User: The target is a putative DNA-binding protein of phage origin, from bacteria: MKMANTPRKDIRILRFPEVIRKTGLSRSELYSRVRSGEFPGKVPLGRRTVGFVEREVDDYLSDLIQRERNQPNLERA

The starting design is an 88-residue minibinder: SDGVSKKLKQQLIDLFKEVKKLFEDEEKAKEIDDFLAYIRQLPFYQDEMLDMLDALKDYLKEKEEDEKGREILKEVKELEKKVKKEDQ

Modelled complex:
Amino acid sequence: MKMANTPRKDIRILRFPEVIRKTGLSRSELYSRVRSGEFPGKVPLGRRTVGFVEREVDDYLSDLIQRERNQPNLERA
Amino acid sequence: SDGVSKKLKQQLIDLFKEVKKLFEDEEKAKEIDDFLAYIRQLPFYQDEMLDMLDALKDYLKEKEEDEKGREILKEVKELEKKVKKEDQ
């Protein structure tokens, strides 16, 4: 049954192709923003693999859209 | 695990530099410099290297009829095979 304090079981990890498709950023721009710290940090998934937490990418996009369009009304916790 | 070997990273760096010489376009040069700055970070993972090899293939599509471009594309594909075989 549902328990309080359940860990984050619904974490979804995105790989580079998925991030590019989701964000619409060019590869060079994505890598530049990851390097600078503007984009959410990469997460090592093993010796060869790296990904991004989808929620962090979504939050980043929400913040970016808000800044670029109308400083919109979306407040998220 | 710390990502791809230093040798493989250097080969990727060299390929981006070769492609940069093939294009005298300032916009592409800037994009390639951004890739190069990222590659120098540690760790640099196989996923990132494979994605960047795909980016090189995209640049080289514009040079399909250029002999130098075809030669570089062959090197890109050879490096891709090496990366996929690392630790196998």

How does it sit?

Expert: The binder's second and third helices meet a helical patch on the target that includes R27, Y31 and R35. Binder residues 43 to 48 lie along the target's loop residues, from K42 to V50. All structures and binding changes here are computed, not measured in the lab.

User: Take Y to A at position 45 and A to Y at position 55. Y45 rests on the target's K42, P44 and R47 through V50, while A55 grazes its R27. Does this variant hold on more tightly?

Expert: Seemingly not; its predicted grip loosens sharply, and no reliable pose emerges. Alanine probably leaves the loop surface uncovered, and tyrosine may crowd the target's R27.

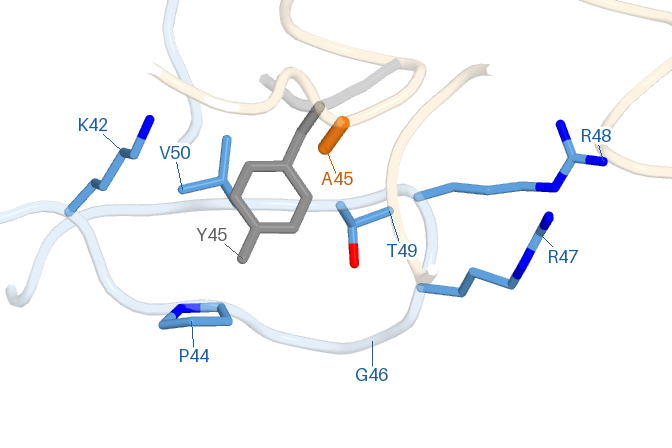
Y to A at position 45, overlaid on the earlier pose near the target's K42, P44 and R48, with the old side chain gray, the new orange and target residues blue. Throughout, dashed lines are the polar contacts of just the one model drawn; the description keeps to bonds found in a majority of the models.

User: Classify the effect on binding of E to H at position 31 and E to W at position 48. E31 touches the target's S28; E48 contacts its F16, Y31 and V50 and salt-bridges its K42.

Expert: Greatly decreased, by prediction, with the placement uncertain. Tryptophan cannot form that salt bridge and may be too bulky.

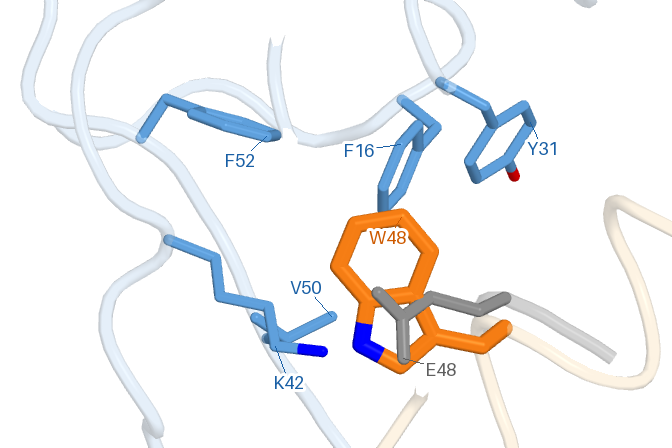
E to W at position 48, overlaid on the earlier pose near the target's F16, K42 and V50.

User: Assume E to L at position 31 and F to Y at position 35. Both old residues touch the target's S28, and F35 also meets its R27 and Y31. Is binding predicted to drop?

Expert: Yes, steeply, with no dependable pose. The added hydroxyl may be hard to bury, though the leucine could equally be responsible.

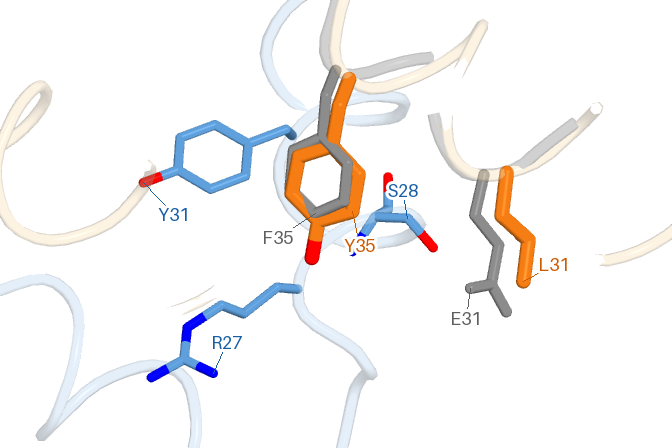
F to Y at position 35 and E to L at position 31, overlaid on the earlier pose near the target's R27, S28 and Y31.

User: Y38 lies against the target's Y31, V34 and R35 and hydrogen-bonds to its K42, which E48 also holds. After Y to F at position 38 and E to G at position 48, how well does it bind?

Expert: Probably far less well; the model cannot settle on a placement. Both side-chain bonds to the target's K42 become impossible, a plausible cause.

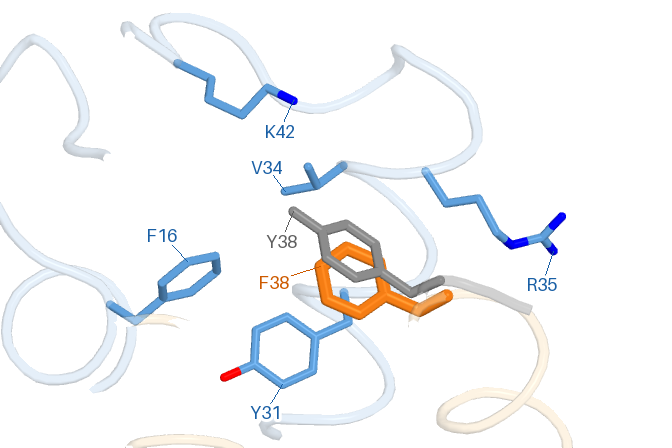
Y to F at position 38, near the target's Y31, V34 and K42.

User: Try Y to W at position 38 and D to W at position 51. Like Y38, D51 touches the target's Y31, hydrogen-bonding to it while salt-bridging the target's R27. Is the grip tighter?

Expert: Seemingly not; it is predicted to be much looser, with no trustworthy pose. Two large rings may not fit where precise polar bonds were.

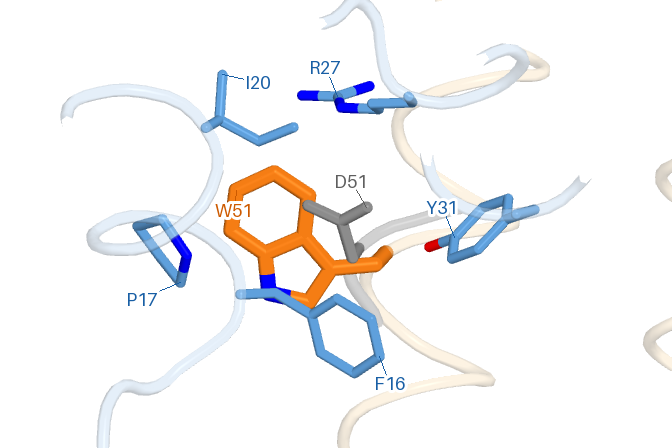
D to W at position 51, near the target's F16, R27 and Y31.

User: How would you classify F to K at position 35 with D to E at position 51? Both old residues contact the target's R27 and Y31.

Expert: Predicted binding is greatly decreased, and the docking is unresolved. Lysine puts a positive charge near an arginine, and glutamate may overreach the bonds aspartate makes.

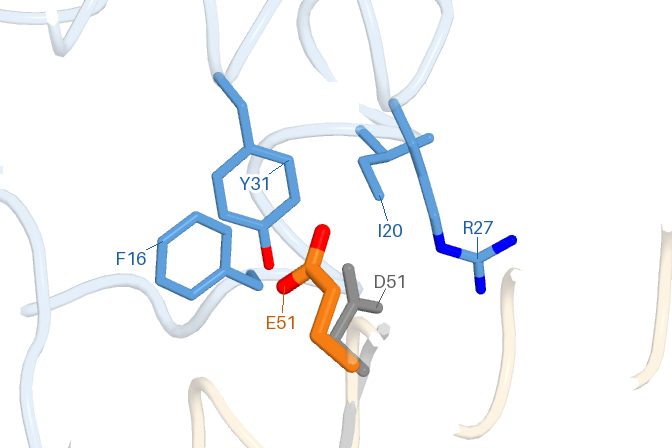
D to E at position 51, overlaid on the earlier pose near the target's R27 and Y31.

User: Assume V to T at position 19 and Y to T at position 45. V19 has no regular target contact, while Y45 covers the target's loop. Is a drop predicted?

Expert: Yes, a large one, without a convincing pose. Threonine, like alanine, is probably too small to replace the ring, though losing valine could also unsettle the binder's fold.

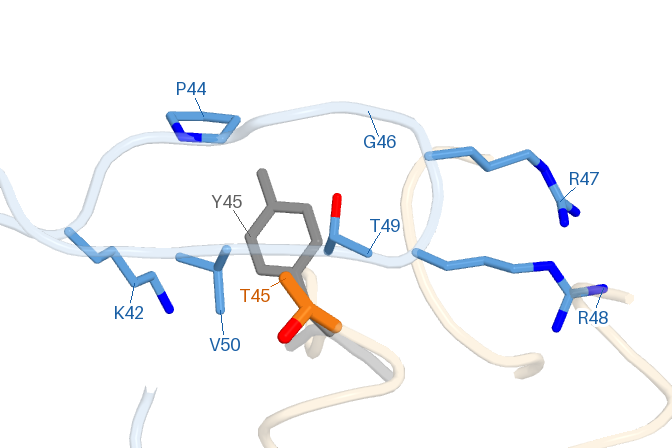
Y to T at position 45, overlaid on the earlier pose near the target's K42, P44 and R48.

User: How is binding after E to Y at position 31 and E to W at position 86? E31 touches the target's S28, and E86's backbone hydrogen-bonds to its R48.

Expert: Probably much weaker, with no clear placement. The contacts explain little, though shedding two negative charges may matter against this arginine-rich surface.

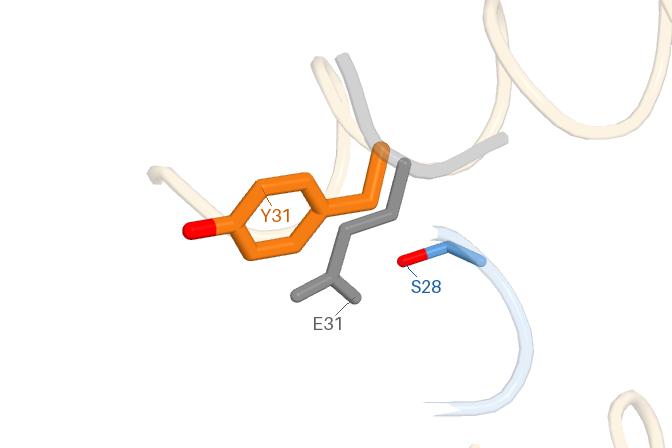
E to Y at position 31, overlaid on the earlier pose near the target's S28.

User: Consider Y to M at position 38 and Q to D at position 46. Y38 bonds to the target's K42; Q46 leans on its R48 and pairs with it backbone to backbone. Does this hold more tightly?

Expert: Seemingly not; the modelled grip weakens greatly and the pose is doubtful. Methionine, like phenylalanine and tryptophan, lacks tyrosine's hydroxyl, which may be the shared problem.

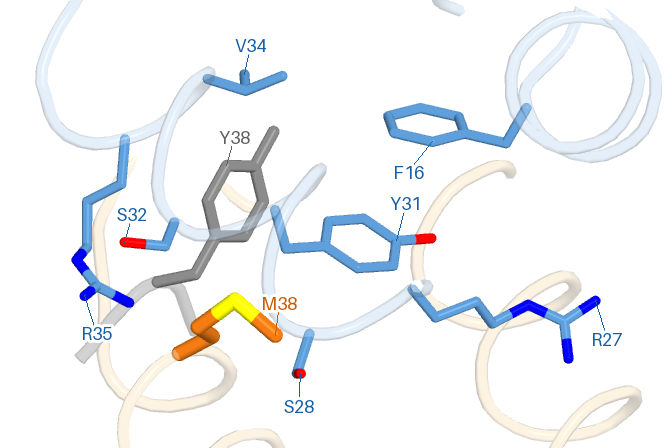
Y to M at position 38, near the target's Y31, V34 and R35.

User: Classify A to E at position 37 with D to Q at position 51. A37 touches the target's R35, and D51 bonds to its R27 and Y31.

Expert: Strongly decreased in the prediction, with no credible pose. Glutamine is uncharged and, like the other replacements at 51, larger than aspartate, so fit may matter alongside charge.

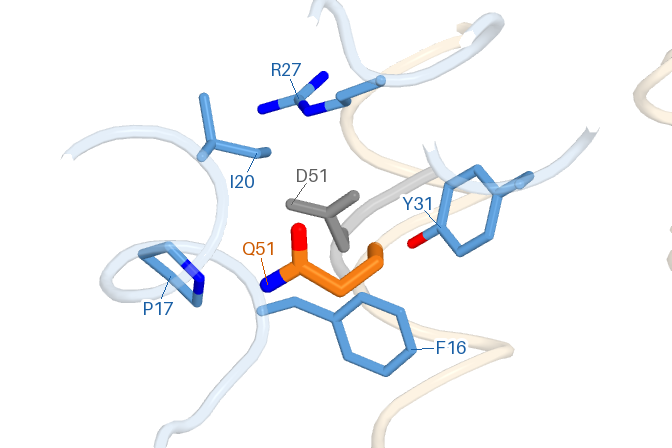
D to Q at position 51, near the target's R27 and Y31.

User: Assume M to L at position 52 and A to G at position 55. M52 rests on the target's Y31, and A55 brushes its R27. Is binding predicted to drop?

Expert: No, it is predicted to rise, and this variant replaces the starting design as the current lead. L52 and G55 keep those contacts, and the binder's E48 now also presses against the target's K42. Smaller side chains may let the helix seat more snugly, but neither replacement can be credited alone.

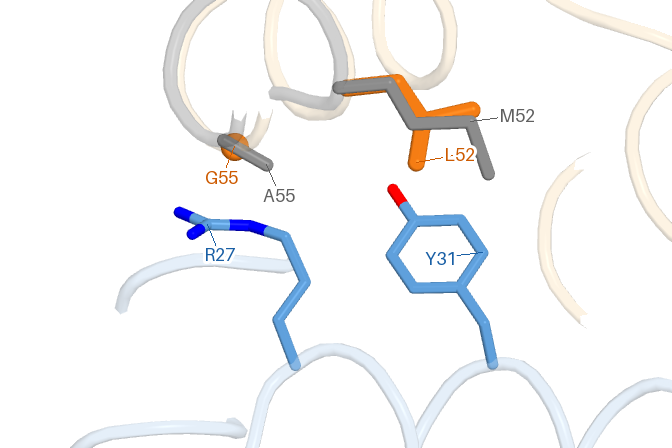
M to L at position 52 and A to G at position 55, near the target's R27 and Y31.

User: In the current lead, G55 skims the target's R27 and D58 salt-bridges it. After G to D at position 55 and D to E at position 58, how is binding?

Expert: Probably far worse. D55 gains a salt bridge to that arginine, but E58 loses steady contact. The binder's D87 picks up packing on the target's R48, yet Y38 loses the target's R35, and D51 loses both contact with the target's F16 and the hydrogen bond to its Y31. A larger residue at 55 may displace the helix.

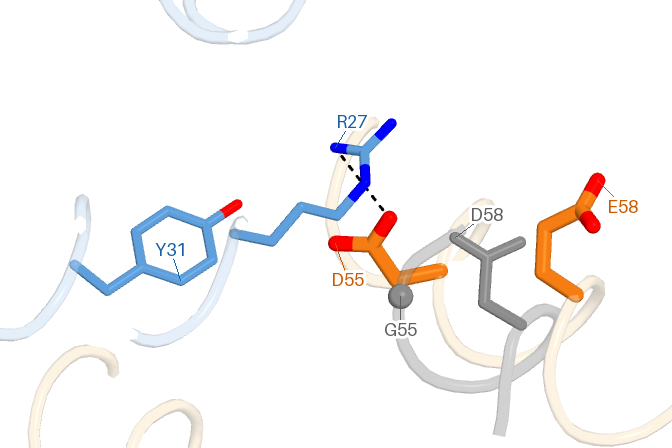
G to D at position 55 and D to E at position 58, near the target's R27 and Y31.

User: Take D to E at position 47 and L to Q at position 52. D47 salt-bridges the target's R15, touches its T49 and bonds to its R48 and V50 backbone; L52 meets its Y31. Is the hold tighter?

Expert: Seemingly not; it is predicted to slacken greatly, leaving the placement unclear. Glutamate may be too long for those backbone bonds, and glutamine too polar against the ring.

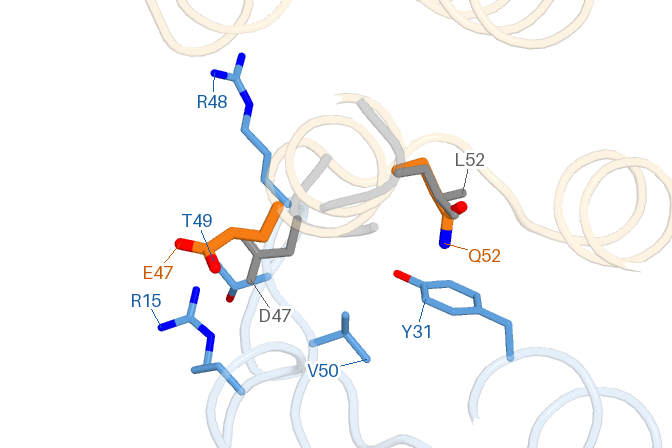
D to E at position 47 and L to Q at position 52, overlaid on the earlier pose near the target's R15, Y31 and V50.

User: Classify E to K at position 31 with L to M at position 52. The old residues touch the target's S28 and Y31, respectively.

Expert: Greatly decreased, by prediction, with no reliable pose. The starting design docks with methionine, so suspicion falls on reversing a charge near the target's arginines.

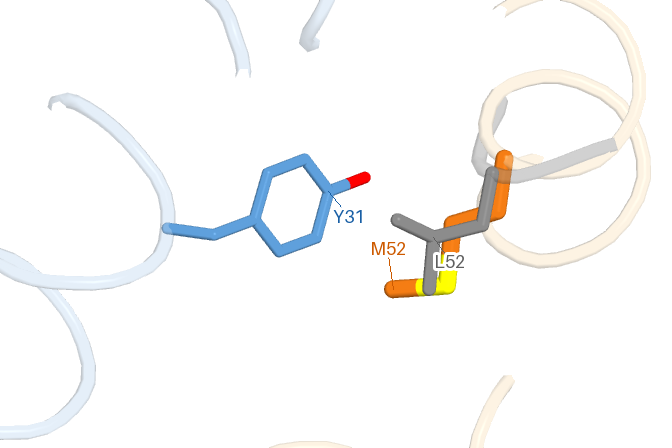
L to M at position 52, overlaid on the earlier pose near the target's Y31.

User: Assume S to L at position 5 and D to S at position 47. S5 makes no lasting target contact; D47 holds the target's R15 and R48 through V50. Is a drop predicted?

Expert: No, a rise, so both replacements join the current lead. L5 stays off the interface. S47 keeps the bonds to the target's R48 and V50 backbone and the contact with its T49, but not the R15 salt bridge. The binder's D87 loses its salt bridge to the target's R48, and E48 its extra packing on K42. These contacts don't explain the gain, but suggest that a short polar side chain suffices at 47.

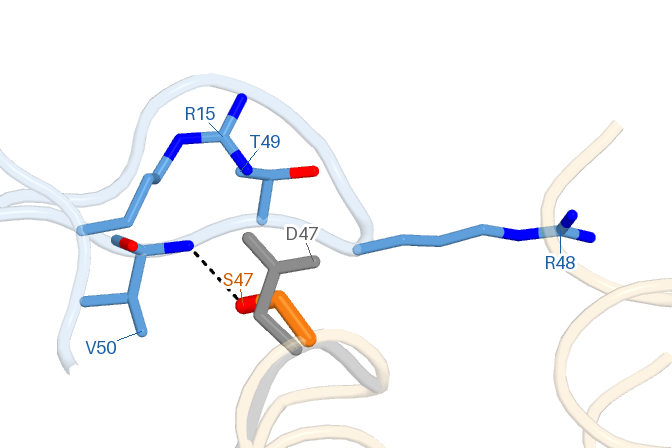
D to S at position 47, near the target's R15, R48, T49 and V50.

User: E48 touches the target's F16 and V50 and salt-bridges its K42, while D58 pairs with its R27. How is binding after E to D at position 48 and D to R at position 58?

Expert: Probably much poorer than the current lead's, with an uncertain pose. Aspartate may fall short of the lysine, and the two arginines would likely repel.

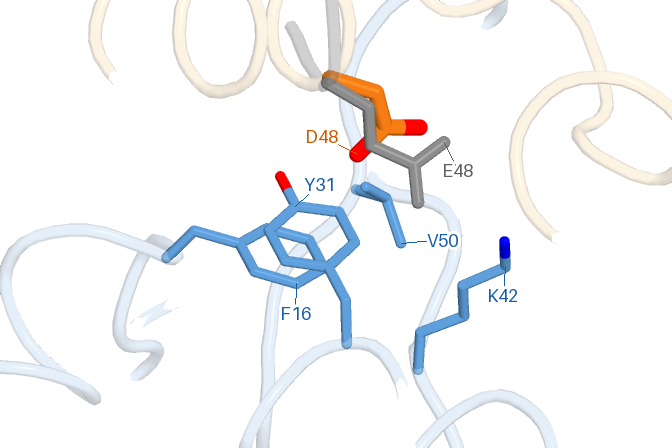
E to D at position 48, overlaid on the earlier pose near the target's F16, K42 and V50.

User: Which design is best overall?

Expert: The current lead, with L5, S47, L52 and G55, has a confidently modelled interface and is predicted to bind far better than the start: SDGVLKKLKQQLIDLFKEVKKLFEDEEKAKEIDDFLAYIRQLPFYQSEMLDLLDGLKDYLKEKEEDEKGREILKEVKELEKKVKKEDQ

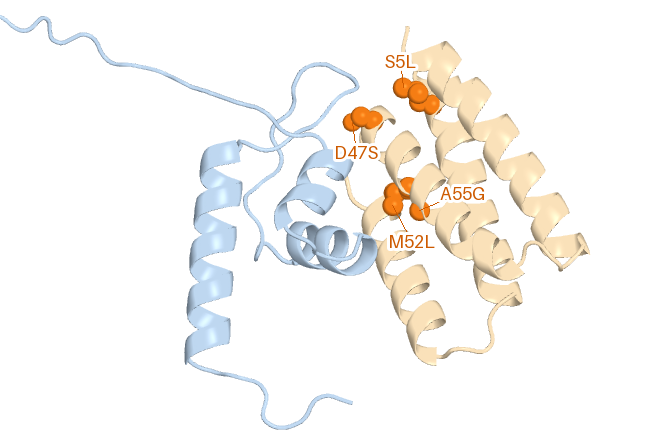
The final complex, target pale blue and binder pale orange, with side chains that differ from the start as orange spheres.

User: What does this target want from a binder?

Expert: Replacements all come in pairs, so single-position preferences are inferences. The predictions favor aromatic F35 and Y38 against the target's helical patch, and Y45 across its loop. They favor acids of the right length: E48 for the target's K42, and D51 and D58 for its R27. They also favor keeping E31, the backbone pairing at 46 and 47, a short polar residue at 47, hydrophobic leucine at 52 and a tiny residue at 55. They disfavor shrinking Y45, losing Y38's hydroxyl, adding bulk at 48, 51 or 55, and placing positive charges near the target's arginines.